# A minibinder for an Anaerotruncus helix-turn-helix regulator

A tryptophan, the only one in the target sequence, marks one end of a helical site where aromatic and aliphatic side chains lie among charged ones. The target is a helix-turn-helix transcriptional regulator from Anaerotruncus, possibly a single domain of it, and the binder has 64 residues and meets it with two helices. All structures and binding effects here are computed, not measured, and may be mistaken.

Target: MSIGFIVGKKIILYRKKVGLTQSQFANECFMSESYVSRFERGLVDNPTQATLEHIATSIGTTVPELIRESEVSGMIIKDRTRRDFSRYMEVFERFPAWRQEQARRIMDALFSEVSEKQLSRSDCTRSLVRKQVGDT

Starting binder: MPTEEEFDEFLKEDKELIRSVLPPSMAEILGISEEQFEKKLERVAKQARKDFLKELREAQRRAQ

A model of the two together, with the target as the first chain:
């Protein structure tokens, strides 16, 4: 991810936490709304150090924290997950009641933390591989 | 109450829907590979079929 893309997503995270519109954030930071919009769309590739310092000061953080990728990676996963499950739910909601119940049970089983894998043939397979060390 | 054939058609359709829209997101949420997710999906689907057939027989007994 580019620095500009990371900063754009950090601006979105900050202004939503504080309850600011894009226009209100731009005004608060003495930036044009158009420039903030370009940041949030990932269209600013190489922000200057002065711009980074200005944004960091405006949102109450440091430049190292502003450009740190980890929070942005979590945001991308969350957005994709919401989109994917919304697509599934559109079909699910049209199922008759018996299909909804069965689909719900399948989904619950897929999210189970006690997975069939933990009880599974994988452990058995690894044991068999080790026991075959003497072959040949 | 669906027939075994109607359930099998549902199961095929639900697996295909899950495969088409969910594996990257589900694999990430569960902390497993997409290959591991596919194996989990097949095991869960097999168990769902077994559970359905058991419930179908129970429902038929109650209707008698």
């Amino acid at each position: 991810m580019s620095i500009g893309f990371i900063v754009g997503k950090k601006i979105i995270l900050y202004r939503k936490k504080v309850g600011l519109t894009q226009s209100q954030f731009a005004n608060e930071c003495f930036m044009s709304e158009s420039y903030v919009s370009r940041f949030e769309r990932g269209l600013v590739d190489n922000p200057t150090q002065a711009t980074l310092e200005h944004i960091a000061t405006s949102i109450g953080t440091t430049v190292p924290e502003l450009i740190r990728e980890s929070e942005v990676s979590g945001m991308i996963i969350k957005d994709r997950t919401r989109r994917d499950f919304s697509r599934y739910m559109e079909v699910f909601e049209r199922f008759p009641a018996w299909r909804q119940e069965q689909a719900r049970r399948i989904m619950d089983a897929l999210f189970s933390e006690v997975s069939e894998k933990q009880l599974s043939r994988s452990d058995c397979t690894r044991s068999l591989v080790r026991k075959q060390v003497g072959d040949t | 109450m669906p027939t075994e054939e109607e359930f099998d058609e549902f199961l095929k359709e639900d697996k295909e829907l899950i495969r088409s829209v969910l594996p990257p997101s589900m694999a990430e949420i569960l902390g497993i590979s997409e290959e591991q997710f596919e194996k989990k999906l097949e095991r869960v689907a097999k168990q769902a079929r077994k559970d359905f057939l058991k419930e179908l027989r129970e429902a038929q007994r109650r209707a008698q």

Mutations are always in the binder. Each candidate is built on, and compared with, the current lead, which at first is the starting binder.

## The end of helix 1 and the adjoining loop

Candidate M26→L/E28→A has an unfavorable predicted effect on binding. Binder M26 lies against the target's F85, L110 and F111, whereas leucine keeps the phenylalanines but misses L110. Alanine at 28 still touches the target's I77, as glutamate does. The shorter reach of leucine may matter, though the two mutations cannot be separated.

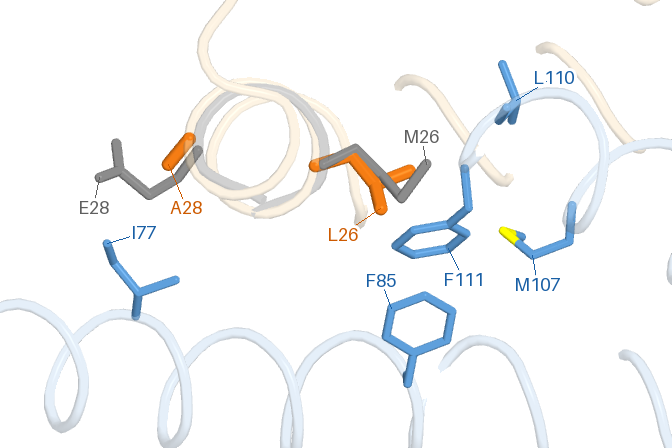
M26→L/E28→A beside target I77, F85, M107, L110 and F111, with old side chains gray, new ones orange and target residues blue. In every panel, a dashed line is a polar contact in that particular model; the discussion ignores those that don't recur across predictions.

Should V21→I be made, recognition of the target is expected to stay about the same. Valine rests on the target's R87 and Y88, and isoleucine on D84 and R87, while binder I18 also loses Y88. The extra carbon seems to shift contacts without a net gain.

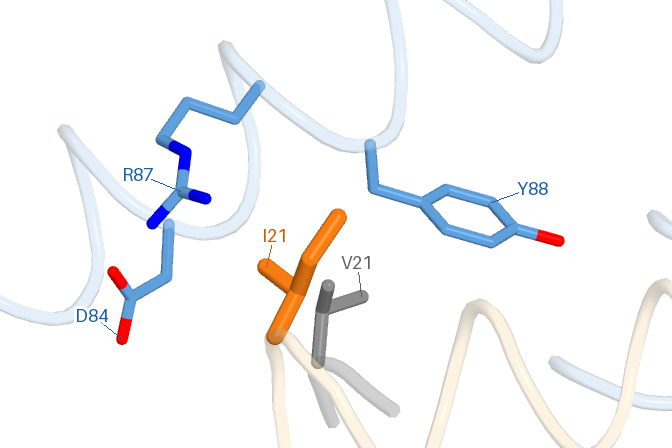
V21→I with target D84, R87 and Y88.

Under I32→Y, modelled binding is impaired. Neither side chain at this loop position touches the target steadily, yet binder L22, M26 and F37 lose the target's Y88, F85 and L110, respectively. The ring may disturb how the two helices sit together.

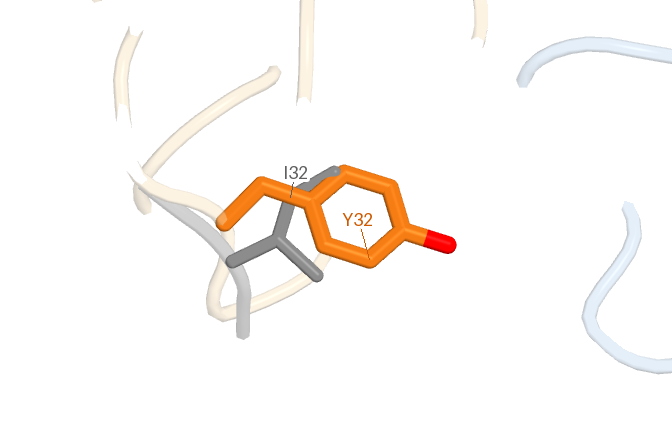
I32→Y, with the old binder laid onto the new pose and no target residue near enough to draw.

## Helix 2 along target I106 and L110

The predicted grip of the L41→F/R43→E variant loosens. Phenylalanine adds the target's I106 to the L110 contact that leucine makes, but the charge reversal at 43 removes a salt bridge to target E116. Elsewhere, gains such as a bridge from binder K40 to target E113 come with losses, including the hydrogen bond from binder D14 to target Y88. Either mutation could be responsible.

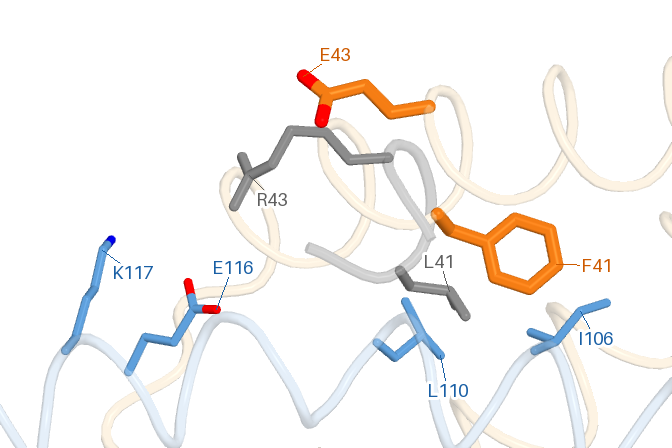
L41→F/R43→E with target I106, L110, E116 and K117.

Computed binding after V44→F is reduced. Valine nestles against the target's I106, A109 and L110, while phenylalanine gives up I106 and reaches E113. The ring is probably too large for this spot and turns toward more polar surface.

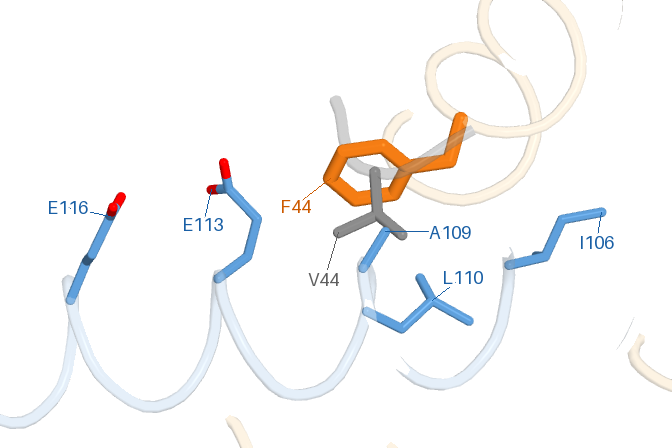
V44→F with target I106, A109, L110, E113 and E116.

## Helix 1 near target W98 and R99

Candidate F10→M has a strongly unfavorable predicted effect, and no reliable bound arrangement emerges. In the current lead, F10 sits among the target's W98, R99, Q102, A103 and I106. A flexible methionine presumably cannot replace the broad, rigid ring as an anchor.

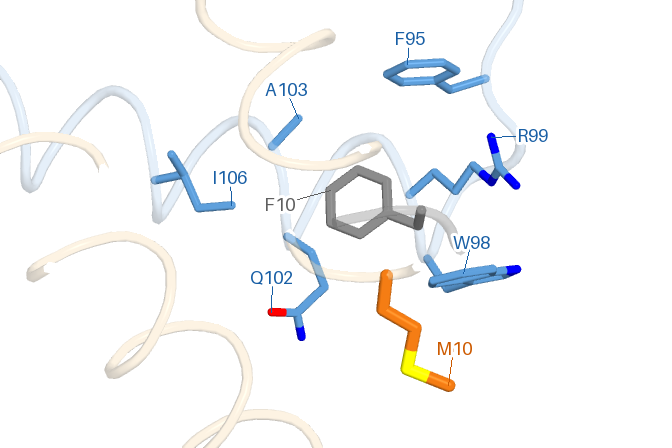
F10→M, laid onto the earlier design's pose, with target F95, W98, R99, Q102, A103 and I106.

Should E13→P be made, recognition is predicted to deteriorate sharply, again leaving the binder's placement uncertain. Glutamate forms a salt bridge with the target's R99. Proline lacks both the charge and the backbone NH that a helix needs, so it may also distort the segment carrying binder F10.

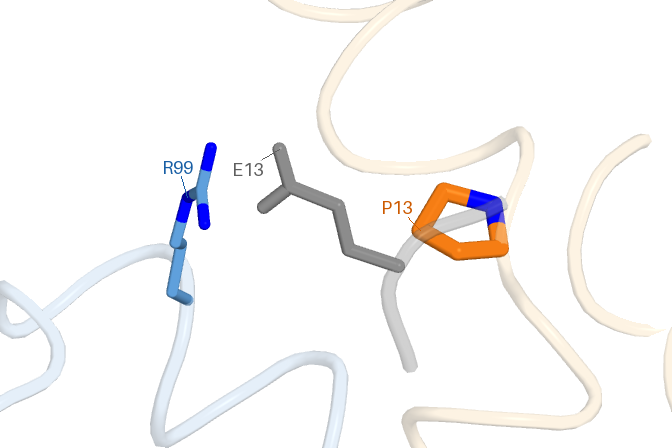
E13→P, laid onto the earlier design's pose, with target R99.

## Helix 1 near target R80 and F85

Under P24→R, predicted binding is improved. Proline only grazes the target's R80, whereas arginine lies against it. This brings like charges together, so the contact alone does not explain the gain. Removing a helical proline may help, and binder E28 now forms a salt bridge with R80. This candidate becomes the current lead.

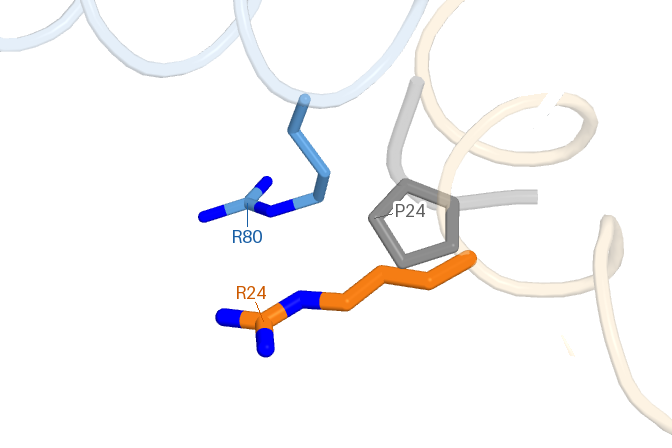
P24→R with target R80.

The modelled grip of the E28→Q/L41→R variant loosens greatly. Glutamate touches the target's I77 and pairs with R80, but neutral glutamine only brushes them. Arginine at 41 still meets target L110, placing a charge against a hydrophobic side chain, and binder D14 and I18 lose target Y88. Both mutations are plausible causes.

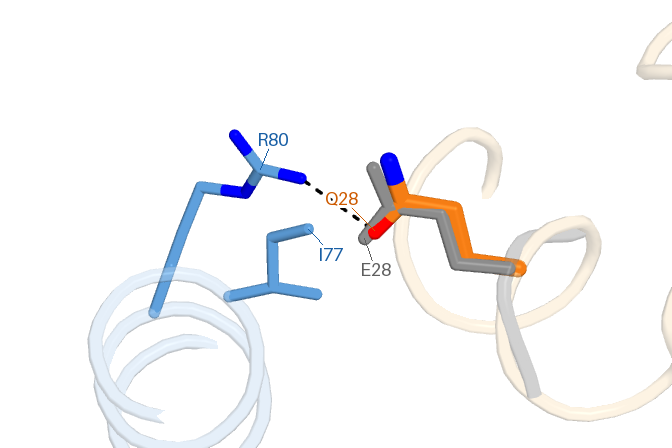
E28→Q with target I77 and R80.

Predicted binding after M26→I is reduced. In the current lead, methionine spans the target's F85, M107, L110 and F111, and isoleucine keeps only the phenylalanines. Leucine also misses L110, which suggests that this position favors a long, unbranched chain.

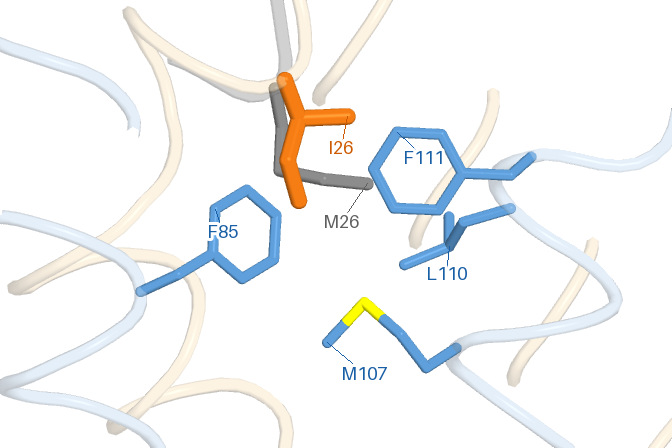
M26→I with target F85, M107, L110 and F111.

## Target Y88 and the facing positions on helix 2

Candidate L17→Y/K40→L is computed to be strongly unfavorable for binding. Tyrosine keeps leucine's contacts with the target's Y88 and V91. At 40, leucine touches target L110 and E113 but cannot make lysine's hydrogen bond to the L110 backbone. That lost bond or crowding at 17 could account for the drop.

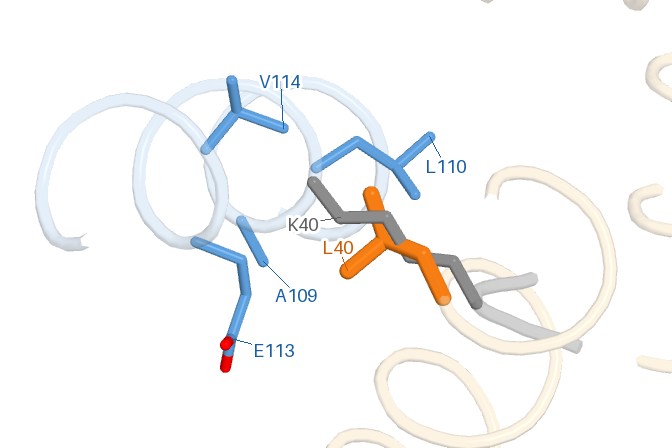
K40→L with target A109, L110, E113 and V114.

Should D51→N be made, recognition is expected to continue essentially unaltered. Neither residue at this helix 2 position has a lasting contact with the target, so the charge appears to matter little.

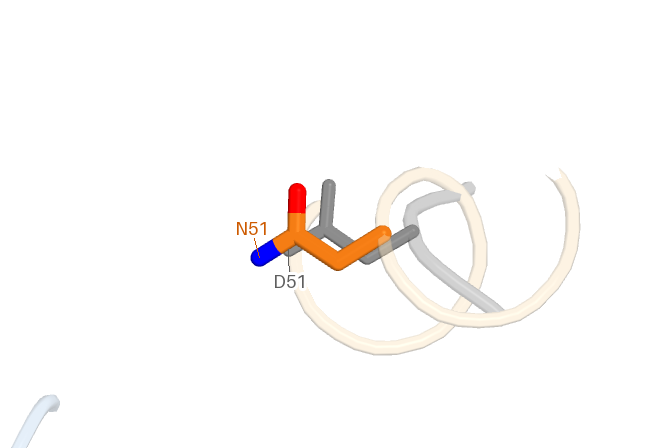
D51→N, with no target residue near enough to draw.

Under L17→W/L22→I, modelled binding is severely impaired. Tryptophan keeps the target's Y88 but loses V91, and isoleucine gives up all of L22's packing on target D84, F85 and Y88. Binder I18 moves from target Y88 to L110, and binder E6 and V21 lose target W98 and R87. Helix 1 seems to be unseated, through either mutation or both.

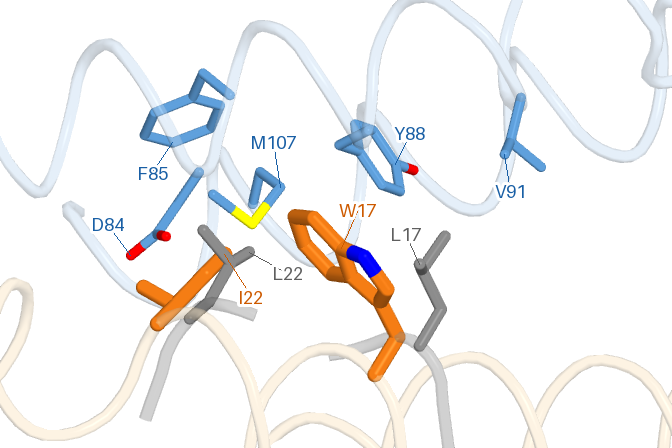
L17→W/L22→I with target D84, F85, Y88, V91 and M107.

The predicted grip of the V21→I variant, now built on the lead carrying R24, neither tightens nor loosens. Isoleucine adds the target's Y88 to valine's contacts with D84 and R87, but binder I18 loses Y88 and binder E6 loses target W98. The changes appear to cancel.

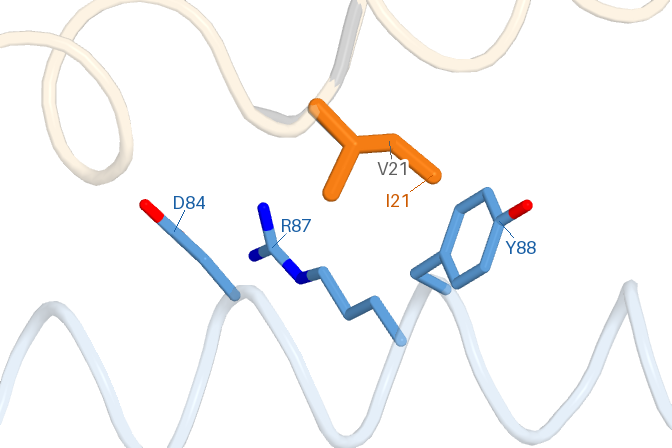
V21→I with target D84, R87 and Y88.

Computed binding after D14→Y/P23→A is improved. Aspartate offers only a hydrogen bond to the target's Y88. Tyrosine keeps that bond, adds another to the backbone of target A103, and packs against Y88, F95, A103 and I106. Position 23 has no steady contact before or after, while binder E6 and M26 lose target W98 and F85. A ring with a polar tip plausibly suits this hydrophobic patch, although removing the proline may also contribute. Both mutations pass into the current lead.

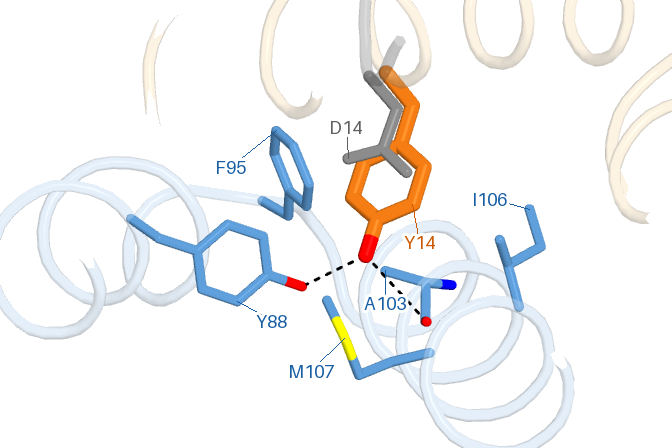
D14→Y with target Y88, F95, A103, I106 and M107.

Candidate L41→M is predicted to be neutral for binding. Methionine meets the target's L110 as leucine does, and binder V21 picks up target D84. A hydrophobic chain of similar size seems to serve equally well.

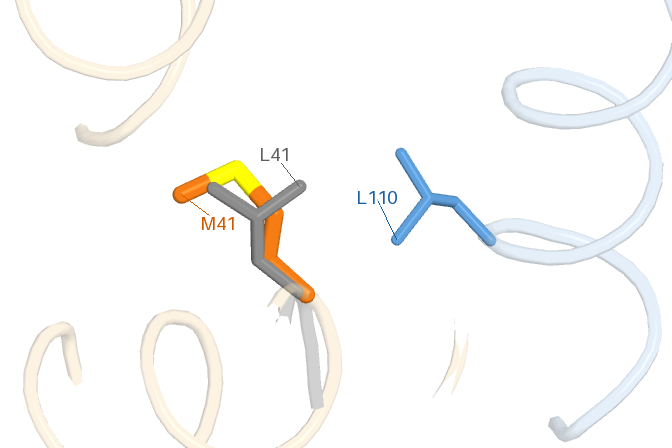
L41→M with target L110.

Should L22→F be made, recognition is expected to deteriorate. Phenylalanine retains the target's D84, F85 and Y88 and adds M107, and binder V21 gains D84. These added contacts do not explain the decline, though the ring may crowd a space that leucine already fills.

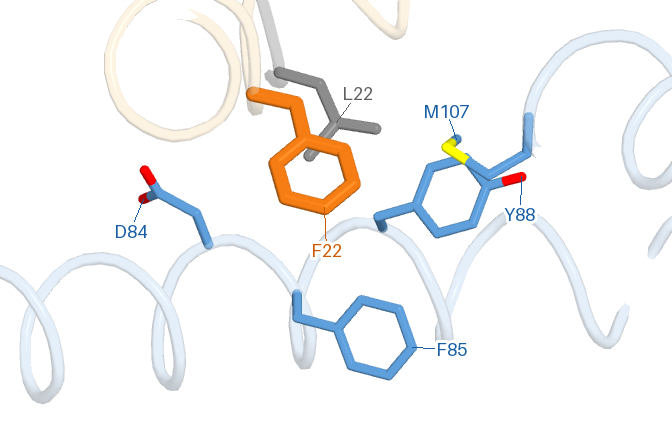
L22→F with target D84, F85, Y88 and M107.

Under V21→Y, predicted binding is preserved. Tyrosine rests on the target's R87 and Y88 like valine, while binder S25 stops packing on target D84. The position seems to have room for bulk without rewarding it.

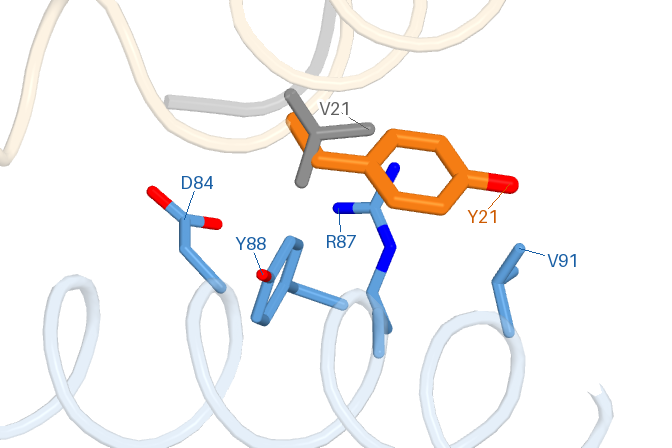
V21→Y with target D84, R87, Y88 and V91.

## The whole interface

The best design carries D14→Y/P23→A/P24→R. Its predicted binding is far better than that of the starting binder, and its interface is modelled with confidence.

Final binder: MPTEEEFDEFLKEYKELIRSVLARSMAEILGISEEQFEKKLERVAKQARKDFLKELREAQRRAQ

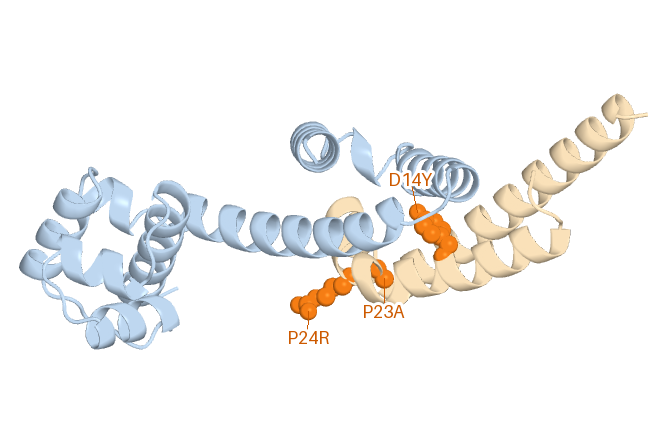
The final complex, with the target pale blue, the binder pale orange and the side chains that differ from the start as orange spheres.

The predictions favor an aromatic anchor at binder position 10, beside the target's W98, and tyrosine at 14, which can both pack and hydrogen bond between target Y88 and A103 (tested only together with A23). Along the hydrophobic surface from target Y88 to F111, they favor the original fit: leucine at binder 17 and 22, methionine at 26, valine at 44, and leucine or methionine at 41.

Around that core, the favored design pairs binder E13 and E28 with target R99 and R80, binder R43 with target E113, and binder K40 with the target's L110 backbone. Arginine is preferred to proline at binder 24, while 21 and 51 tolerate the substitutions tried.

The predictions argue against proline at binder 13, branched replacements at 26, and rings at 22, 32 or 44. Rings at 17, phenylalanine or arginine at 41, and loss of the native charges at 28, 40 or 43 also warrant caution, though each is seen only alongside another mutation.